Biochemist: The target is a PTS EIIB type-1 domain-containing protein from Streptomyces: MPALSGEQDPGPASGEPGPDALAILRGVGGRENVTRLTHCFVRLRFRLSDPDATDLDALRAHPLVAFAVWQADELHIAPRRDLFRLFAELREALGAAGTP

The starting binder is a nanobody, numbered sequentially rather than by an antibody scheme: EVQLVESGGGVVQPGGSLRLSCAASGFFNSRPMQYWYRQAAGIERELIASIEEFYTVQAADSVKGRFTISRDNSENTMYLQMNSLRAEDTGLYYCVKEKTYMPVAHAMDEGNHWGQGTLVTVSS

Backbone model:
């Protein structure tokens, strides 16, 4: 298989979100600011409690972010690549990994 | 079955322009969920531009102002107009058509058709 199937072992990747997912989470105002996360093929779609807690400049400056825009009452962030991985990492950070 | 054929790639000088086309044949879904991706050598494919619900268009910030995505519904053809080309724009450009709308929890590959790619080379 070519490089397209780069995963060779389903073993323990870190259980934690990677630095890119963490940067996105900080940019949207942190875990407590996110009330809903969905996605389409290209966009992460965040519904947020406090839109003013976002750091849109930091999000748009991030190397993995292709664009970030407000659309309706959601913040949409399109990664240049790795949408599914980022969504999975963010979902883990928002739901399963929150409380010790 | 939908087939997507990209065309319009070629060799161009820095500062030049190209217009890429993506013609769809076979069954055509009228929804405007179409995208351009680019792949430079040794790098994963990257999102360059999208045309989505209600004909909302976006381009990646790295190409914003230089690249414009558009669609001609009467010809089932999507376009990428590329102006002010730079060496870093060199790569294989793919068009993508969303087969079905899958907003959450679905395998992404099941919902998309990909073209074969058209090569753009920007060199002096």
């Amino acid at each position: 298989m070519p490089a397209l199937s780069g995963e060779q072992d389903p073993g323990p990747a870190s259980g934690e979100p990677g630095p890119d997912a963490l940067a996105i989470l900080r940019g949207v105002g942190g875990r407590e600011n996110v009330t809903r996360l969905t996605h389409c093929f290209v966009r992460l779609r965040f519904r947020l409690s406090d839109p003013d807690a976002t750091d849109l400049d930091a999000l748009r400056a991030h190397p993995l972010v292709a664009f970030a825009v407000w659309q309706a009452d959601e913040l949409h962030i399109a990664p240049r690549r790795d949408l599914f991985r980022l969504f999975a990492e963010l979902r883990e950070a928002l739901g399963a990994a929150g409380t010790p | 079955e939908v087939q997507l054929v990209e065309s319009g790639g070629g060799v161009v000088q820095p500062g030049g322009s190209l217009r890429l086309s993506c013609a769809a044949s076979g069954f055509f879904n009228s929804r405007p969920m179409q995208y351009w991706y680019r792949q430079a050598a040794g790098i994963e494919r990257e999102l360059i531009a999208s045309i989505e619900e209600f004909y909302t268009v976006q381009a990646a910030d790295s190409v914003k102002g230089r690249f414009t995505i558009s669609r001609d519904n009467s010809e089932n053809t999507m376009y990428l107009q590329m102006n002010s080309l730079r060496a870093e724009d060199t790569g294989l450009y793919y068009c993508v058509k969303e087969k079905t709308y899958m907003p959450v929890a679905h395998a992404m590959d099941e919902g998309n058709h990909w073209g074969q790619g058209t090569l753009v080379t920007v060199s002096s």

Where does it sit?

Structural biologist: Every structure and binding effect here is predicted, not measured. Target F41, in a loop, is surrounded by binder Y35, Y37, V96, M108 and N112. Binder E52 forms a salt bridge with target R43, and binder E46 pairs with target R80 and R81. Binder Q58, A60 and D61 lie against the target strand carrying A66 and F67.

Biochemist: What does Y35F do in the first round?

Structural biologist: Binder Y35, in CDR1, rests against target F41 and V42. The substitution is predicted to destabilize the complex, so the start remains the running best. The variant has no reliable pose, but since only the hydroxyl is removed, that group probably matters.

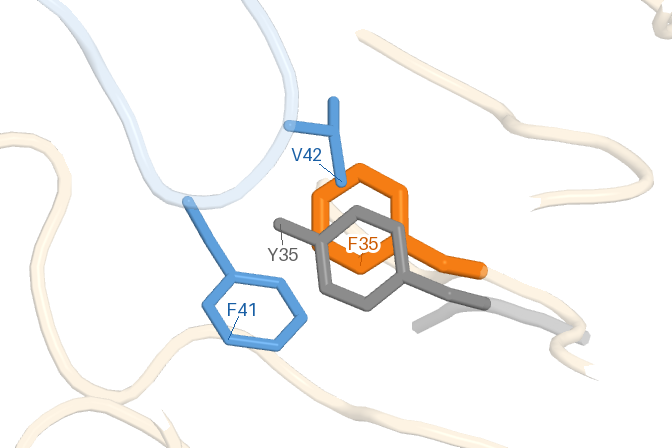
Y35F beside target F41 and V42, with the old side chain gray, the new one orange and target residues blue. Dashes in these pictures mark polar contacts in a single prediction; the text follows the consensus of the predictions, so the two can differ.

Biochemist: And T56K+D109Y?

Structural biologist: T56, in CDR2, grazes target R43 and Q71, while D109, in CDR3, has no consistent partner. The pair is predicted to be helpful and becomes the running best. K56 lies against target Q71 and hydrogen-bonds to it, and Y109 meets target F41 and F84. A longer polar reach and an added aromatic ring could each contribute, but their effects cannot be separated.

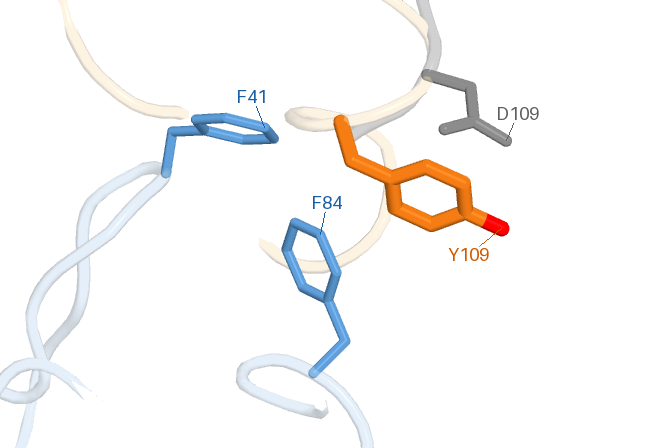
D109Y with target F41 and F84.

Biochemist: What about Q58K?

Structural biologist: Q58, in CDR2, leans on target F67. With lysine, the nanobody is far less likely to bind, by the model, and cannot be placed with confidence. A positive charge near target R43 may be part of the problem.

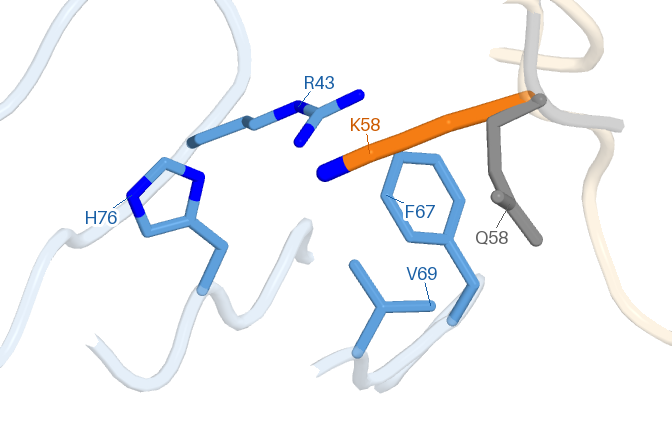
Q58K laid onto the earlier pose, with target R43, F67, V69 and H76.

Biochemist: How does S50W fare?

Structural biologist: S50, also in CDR2, only brushes target R43 and F67. Tryptophan is predicted to be very harmful. No dependable pose emerges, though a plausible reading is that its large ring system cannot fit where serine does.

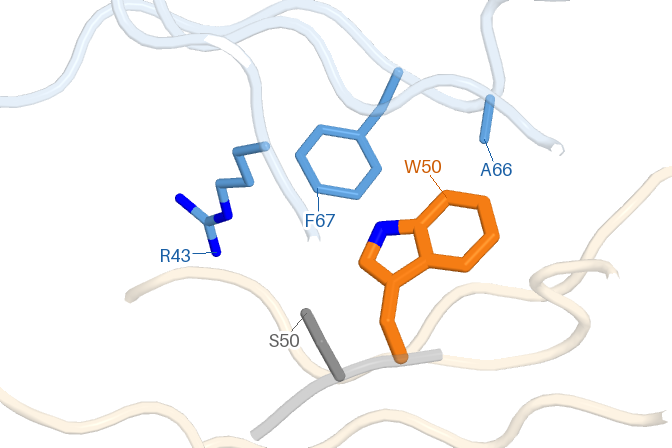
S50W with target R43, A66 and F67.

Biochemist: What happens with Q58N?

Structural biologist: This shortens the glutamine lying on target F67 by one carbon. It is predicted to destabilize the complex greatly, leaving the new contacts uncertain. Asparagine keeps the neutral amide, so reach and shape seem to matter here, beyond charge.

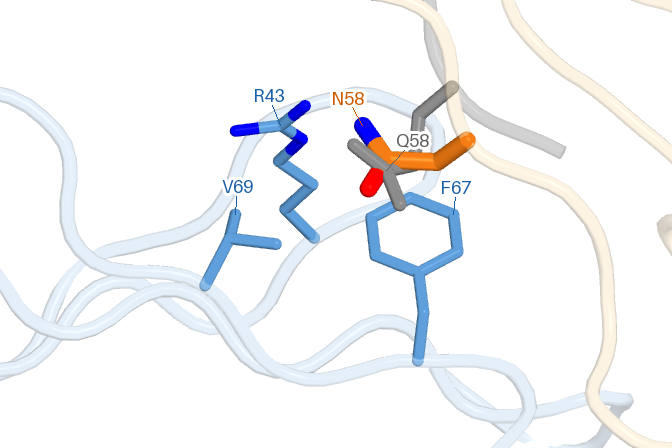
Q58N with target R43, F67 and V69.

Biochemist: And Y35F+M108H?

Structural biologist: In the running best, Y35 touches target F41 and V42, and M108, in CDR3, touches target C40. The variant is less likely to bind, by the model, and its placement is unresolved. Y35F alone is already unfavorable in the starting design, so the histidine need not be responsible.

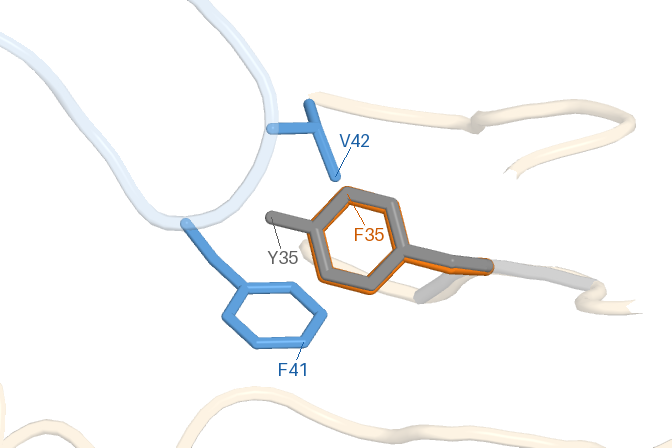
Y35F overlaid on the earlier pose, with target F41 and V42.

Biochemist: What does Q58D give?

Structural biologist: It puts a short acid where glutamine meets target F67. That is predicted to be very harmful, with no trustworthy pose. Target R43 is nearby, but an opposite charge apparently cannot make up for glutamine's fit against the ring.

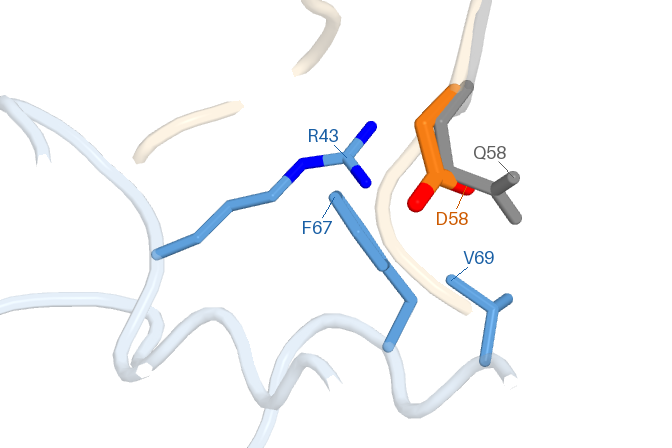
Q58D laid onto the earlier pose, with target R43, F67 and V69.

Biochemist: How about P103L+N112Y?

Structural biologist: Both are in CDR3, where P103 skims target H39 and R45 and N112 contacts target F41. The pair is predicted to be harmless but no real gain, so it is not carried forward. The pose shifts: L103 finds no lasting partner, Y112 still meets F41, and binder Y109 loses target F84. Any benefit from the new ring may be offset by those losses.

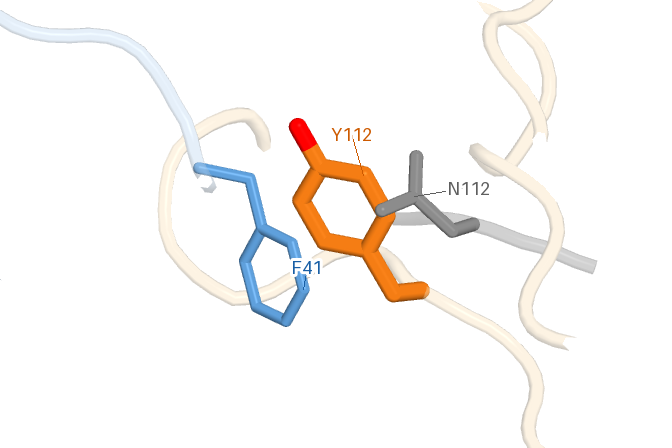
N112Y with target F41.

Biochemist: What of Q58N+Y109D?

Structural biologist: Q58 sits on target F67, and Y109 on target F41 and F84. By the model, this variant is much less likely to bind, and its geometry is uncertain. Q58N alone causes a large predicted loss, so this round says little about Y109.

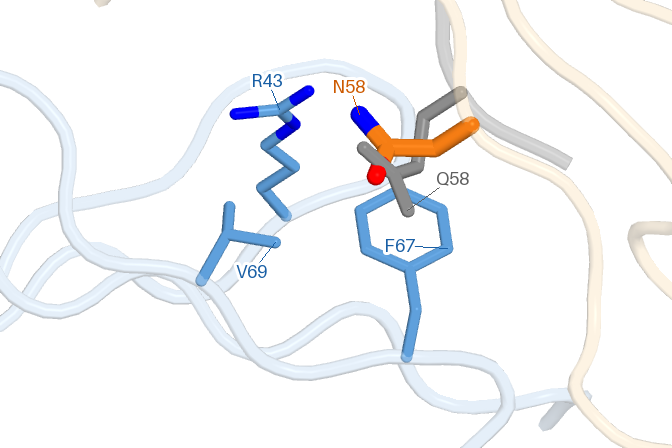
Q58N near target R43, F67 and V69.

Biochemist: And Q58V?

Structural biologist: The glutamine against target F67 becomes a small, branched hydrophobic residue. This is predicted to destabilize the complex severely, and no convincing pose remains. Hydrophobicity alone seems insufficient beside F67, perhaps because valine lacks glutamine's length and polar tip.

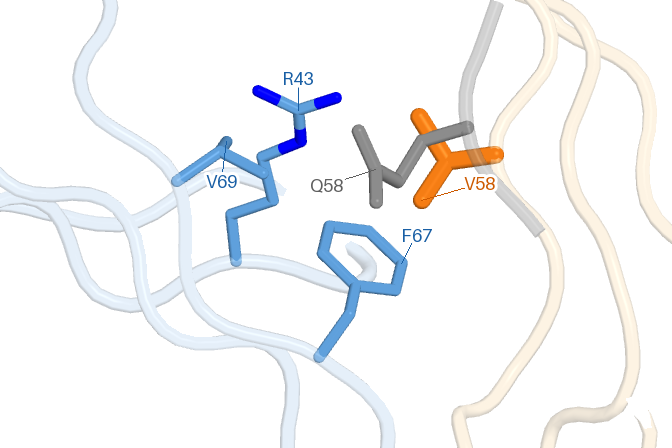
Q58V with target R43, F67 and V69.

Biochemist: What comes of A105R+Y109V?

Structural biologist: A105, in CDR3, makes no persistent contact, whereas Y109 touches target F41 and F84. Together the substitutions are predicted to be harmful. Without a reliable pose, the cause could be the lost aromatic surface, the bulky new charge, or both.

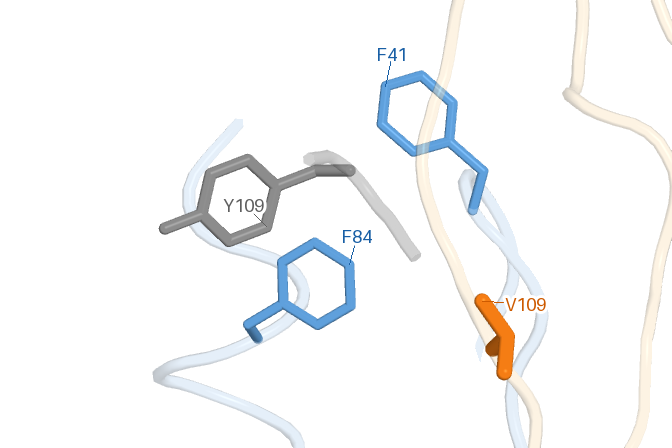
Y109V overlaid on the earlier pose, with target F41 and F84.

Biochemist: What about H106I?

Structural biologist: H106, in CDR3, lies against target F87. The substitution is predicted to stabilize the complex and joins T56K+D109Y in the running best. I106 contacts target F84, on a helix, instead. A fully nonpolar side chain probably suits this phenylalanine-rich surface better than a polar imidazole does.

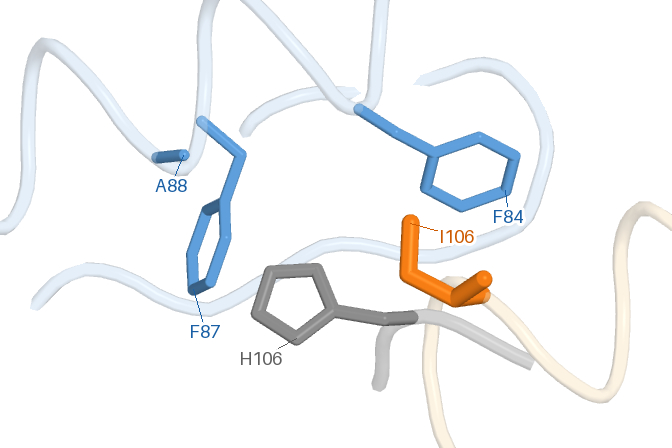
H106I with target F84, F87 and A88.

Biochemist: How does E52G+I106H fare?

Structural biologist: E52, in CDR2, lies along target R43 and forms a salt bridge with it, while I106 touches target F84. The combination is predicted to be very harmful and cannot be confidently positioned. It undoes the favorable isoleucine and removes the acid that pairs with R43, so both changes may contribute.

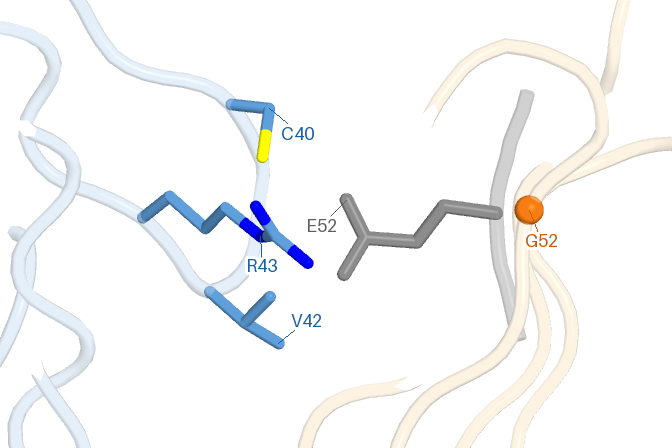
E52G laid onto the earlier pose, with target C40, V42 and R43.

Biochemist: And K56T+Q58I?

Structural biologist: K56 rests on target Q71, and Q58 on target F67. The nanobody becomes far less likely to bind, by the model, with no clear pose. The other substitutions at position 58 make isoleucine the likelier culprit, although this round does not isolate it.

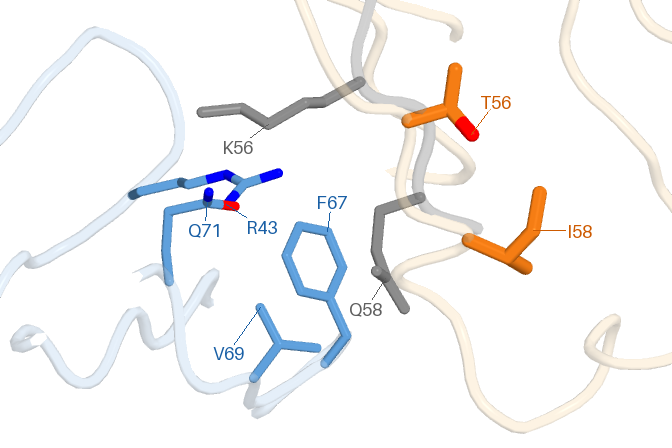
K56T+Q58I overlaid on the earlier pose, with target R43, F67, V69 and Q71.

Biochemist: What happens with E98V?

Structural biologist: E98, in CDR3, presses against target F41. Valine is predicted to stabilize the complex greatly, making this the running best. V98 keeps the F41 contact, and the pose shifts. Binder Y55 now lies against target R43 and Q71 and hydrogen-bonds to target R45. Meanwhile, binder K56, D61 and Y109 lose their packing against target Q71, F67 and F84, respectively. Valine probably avoids the cost of stripping water from a carboxylate beside a hydrophobic ring, and the new Y55 contacts may add to the gain.

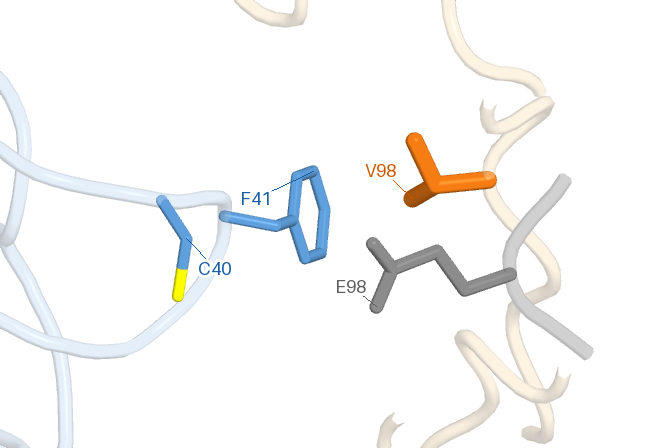
E98V with target C40 and F41.

Biochemist: And E52N+M102S?

Structural biologist: E52 still pairs with target R43, while M102, in CDR3, has no regular contact. This variant is much less likely to bind, by the model, and lacks a credible pose. Neutral asparagine cannot keep the salt bridge, which is the likeliest explanation, though M102S could also affect the loop.

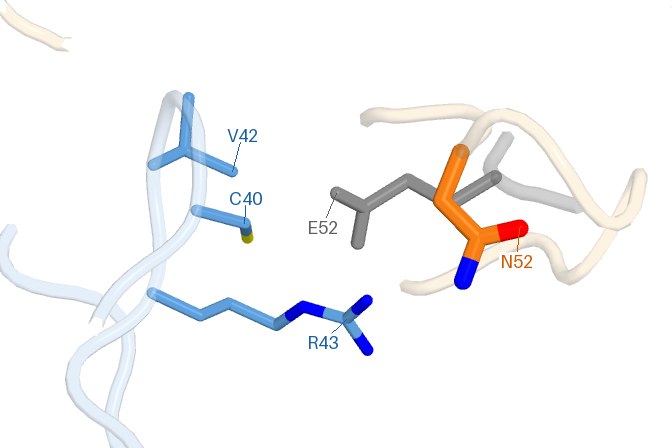
E52N with target C40, V42 and R43.

Biochemist: Which design is best overall?

Structural biologist: The one carrying T56K+E98V+H106I+D109Y. It is far more likely to bind than the start, by the model, although confidence in its interface is only moderate.

Its sequence is: EVQLVESGGGVVQPGGSLRLSCAASGFFNSRPMQYWYRQAAGIERELIASIEEFYKVQAADSVKGRFTISRDNSENTMYLQMNSLRAEDTGLYYCVKVKTYMPVAIAMYEGNHWGQGTLVTVSS

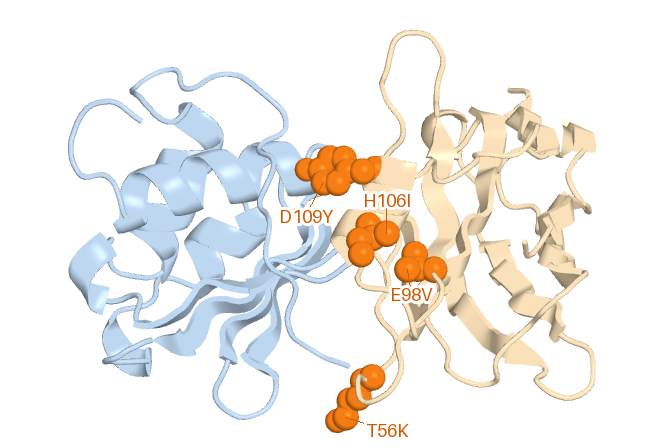
The whole final complex, with the target pale blue, the binder pale orange and side chains that differ from the start as orange spheres.

Biochemist: So what does this target want from a binder?

Structural biologist: The predictions favor hydrophobic cover for target F41 and F84. In the final design, binder Y35, Y37, V96, V98 and V104 surround F41, while V104 and M108 meet F84. The clearest single gains come from valine at binder position 98 and isoleucine at 106. K56 and Y109 are supported only as a pair, and some of their contacts disappear as the pose shifts.

Around that patch, the favored design pairs acids with target arginines: binder E52 with R43, and binder E46 with R80 and R81. Binder Y55 hydrogen-bonds to target R45, and the backbones of binder L47 and D61 bond to those of target R80 and A66. Of these binder residues, only E52 is varied, and never alone.

The predictions also favor keeping glutamine at binder position 58 against target F67, tyrosine at 35 and a small residue at 50. They argue against crowding position 50 with tryptophan, removing the acid at 52, or placing one at 98 against target F41.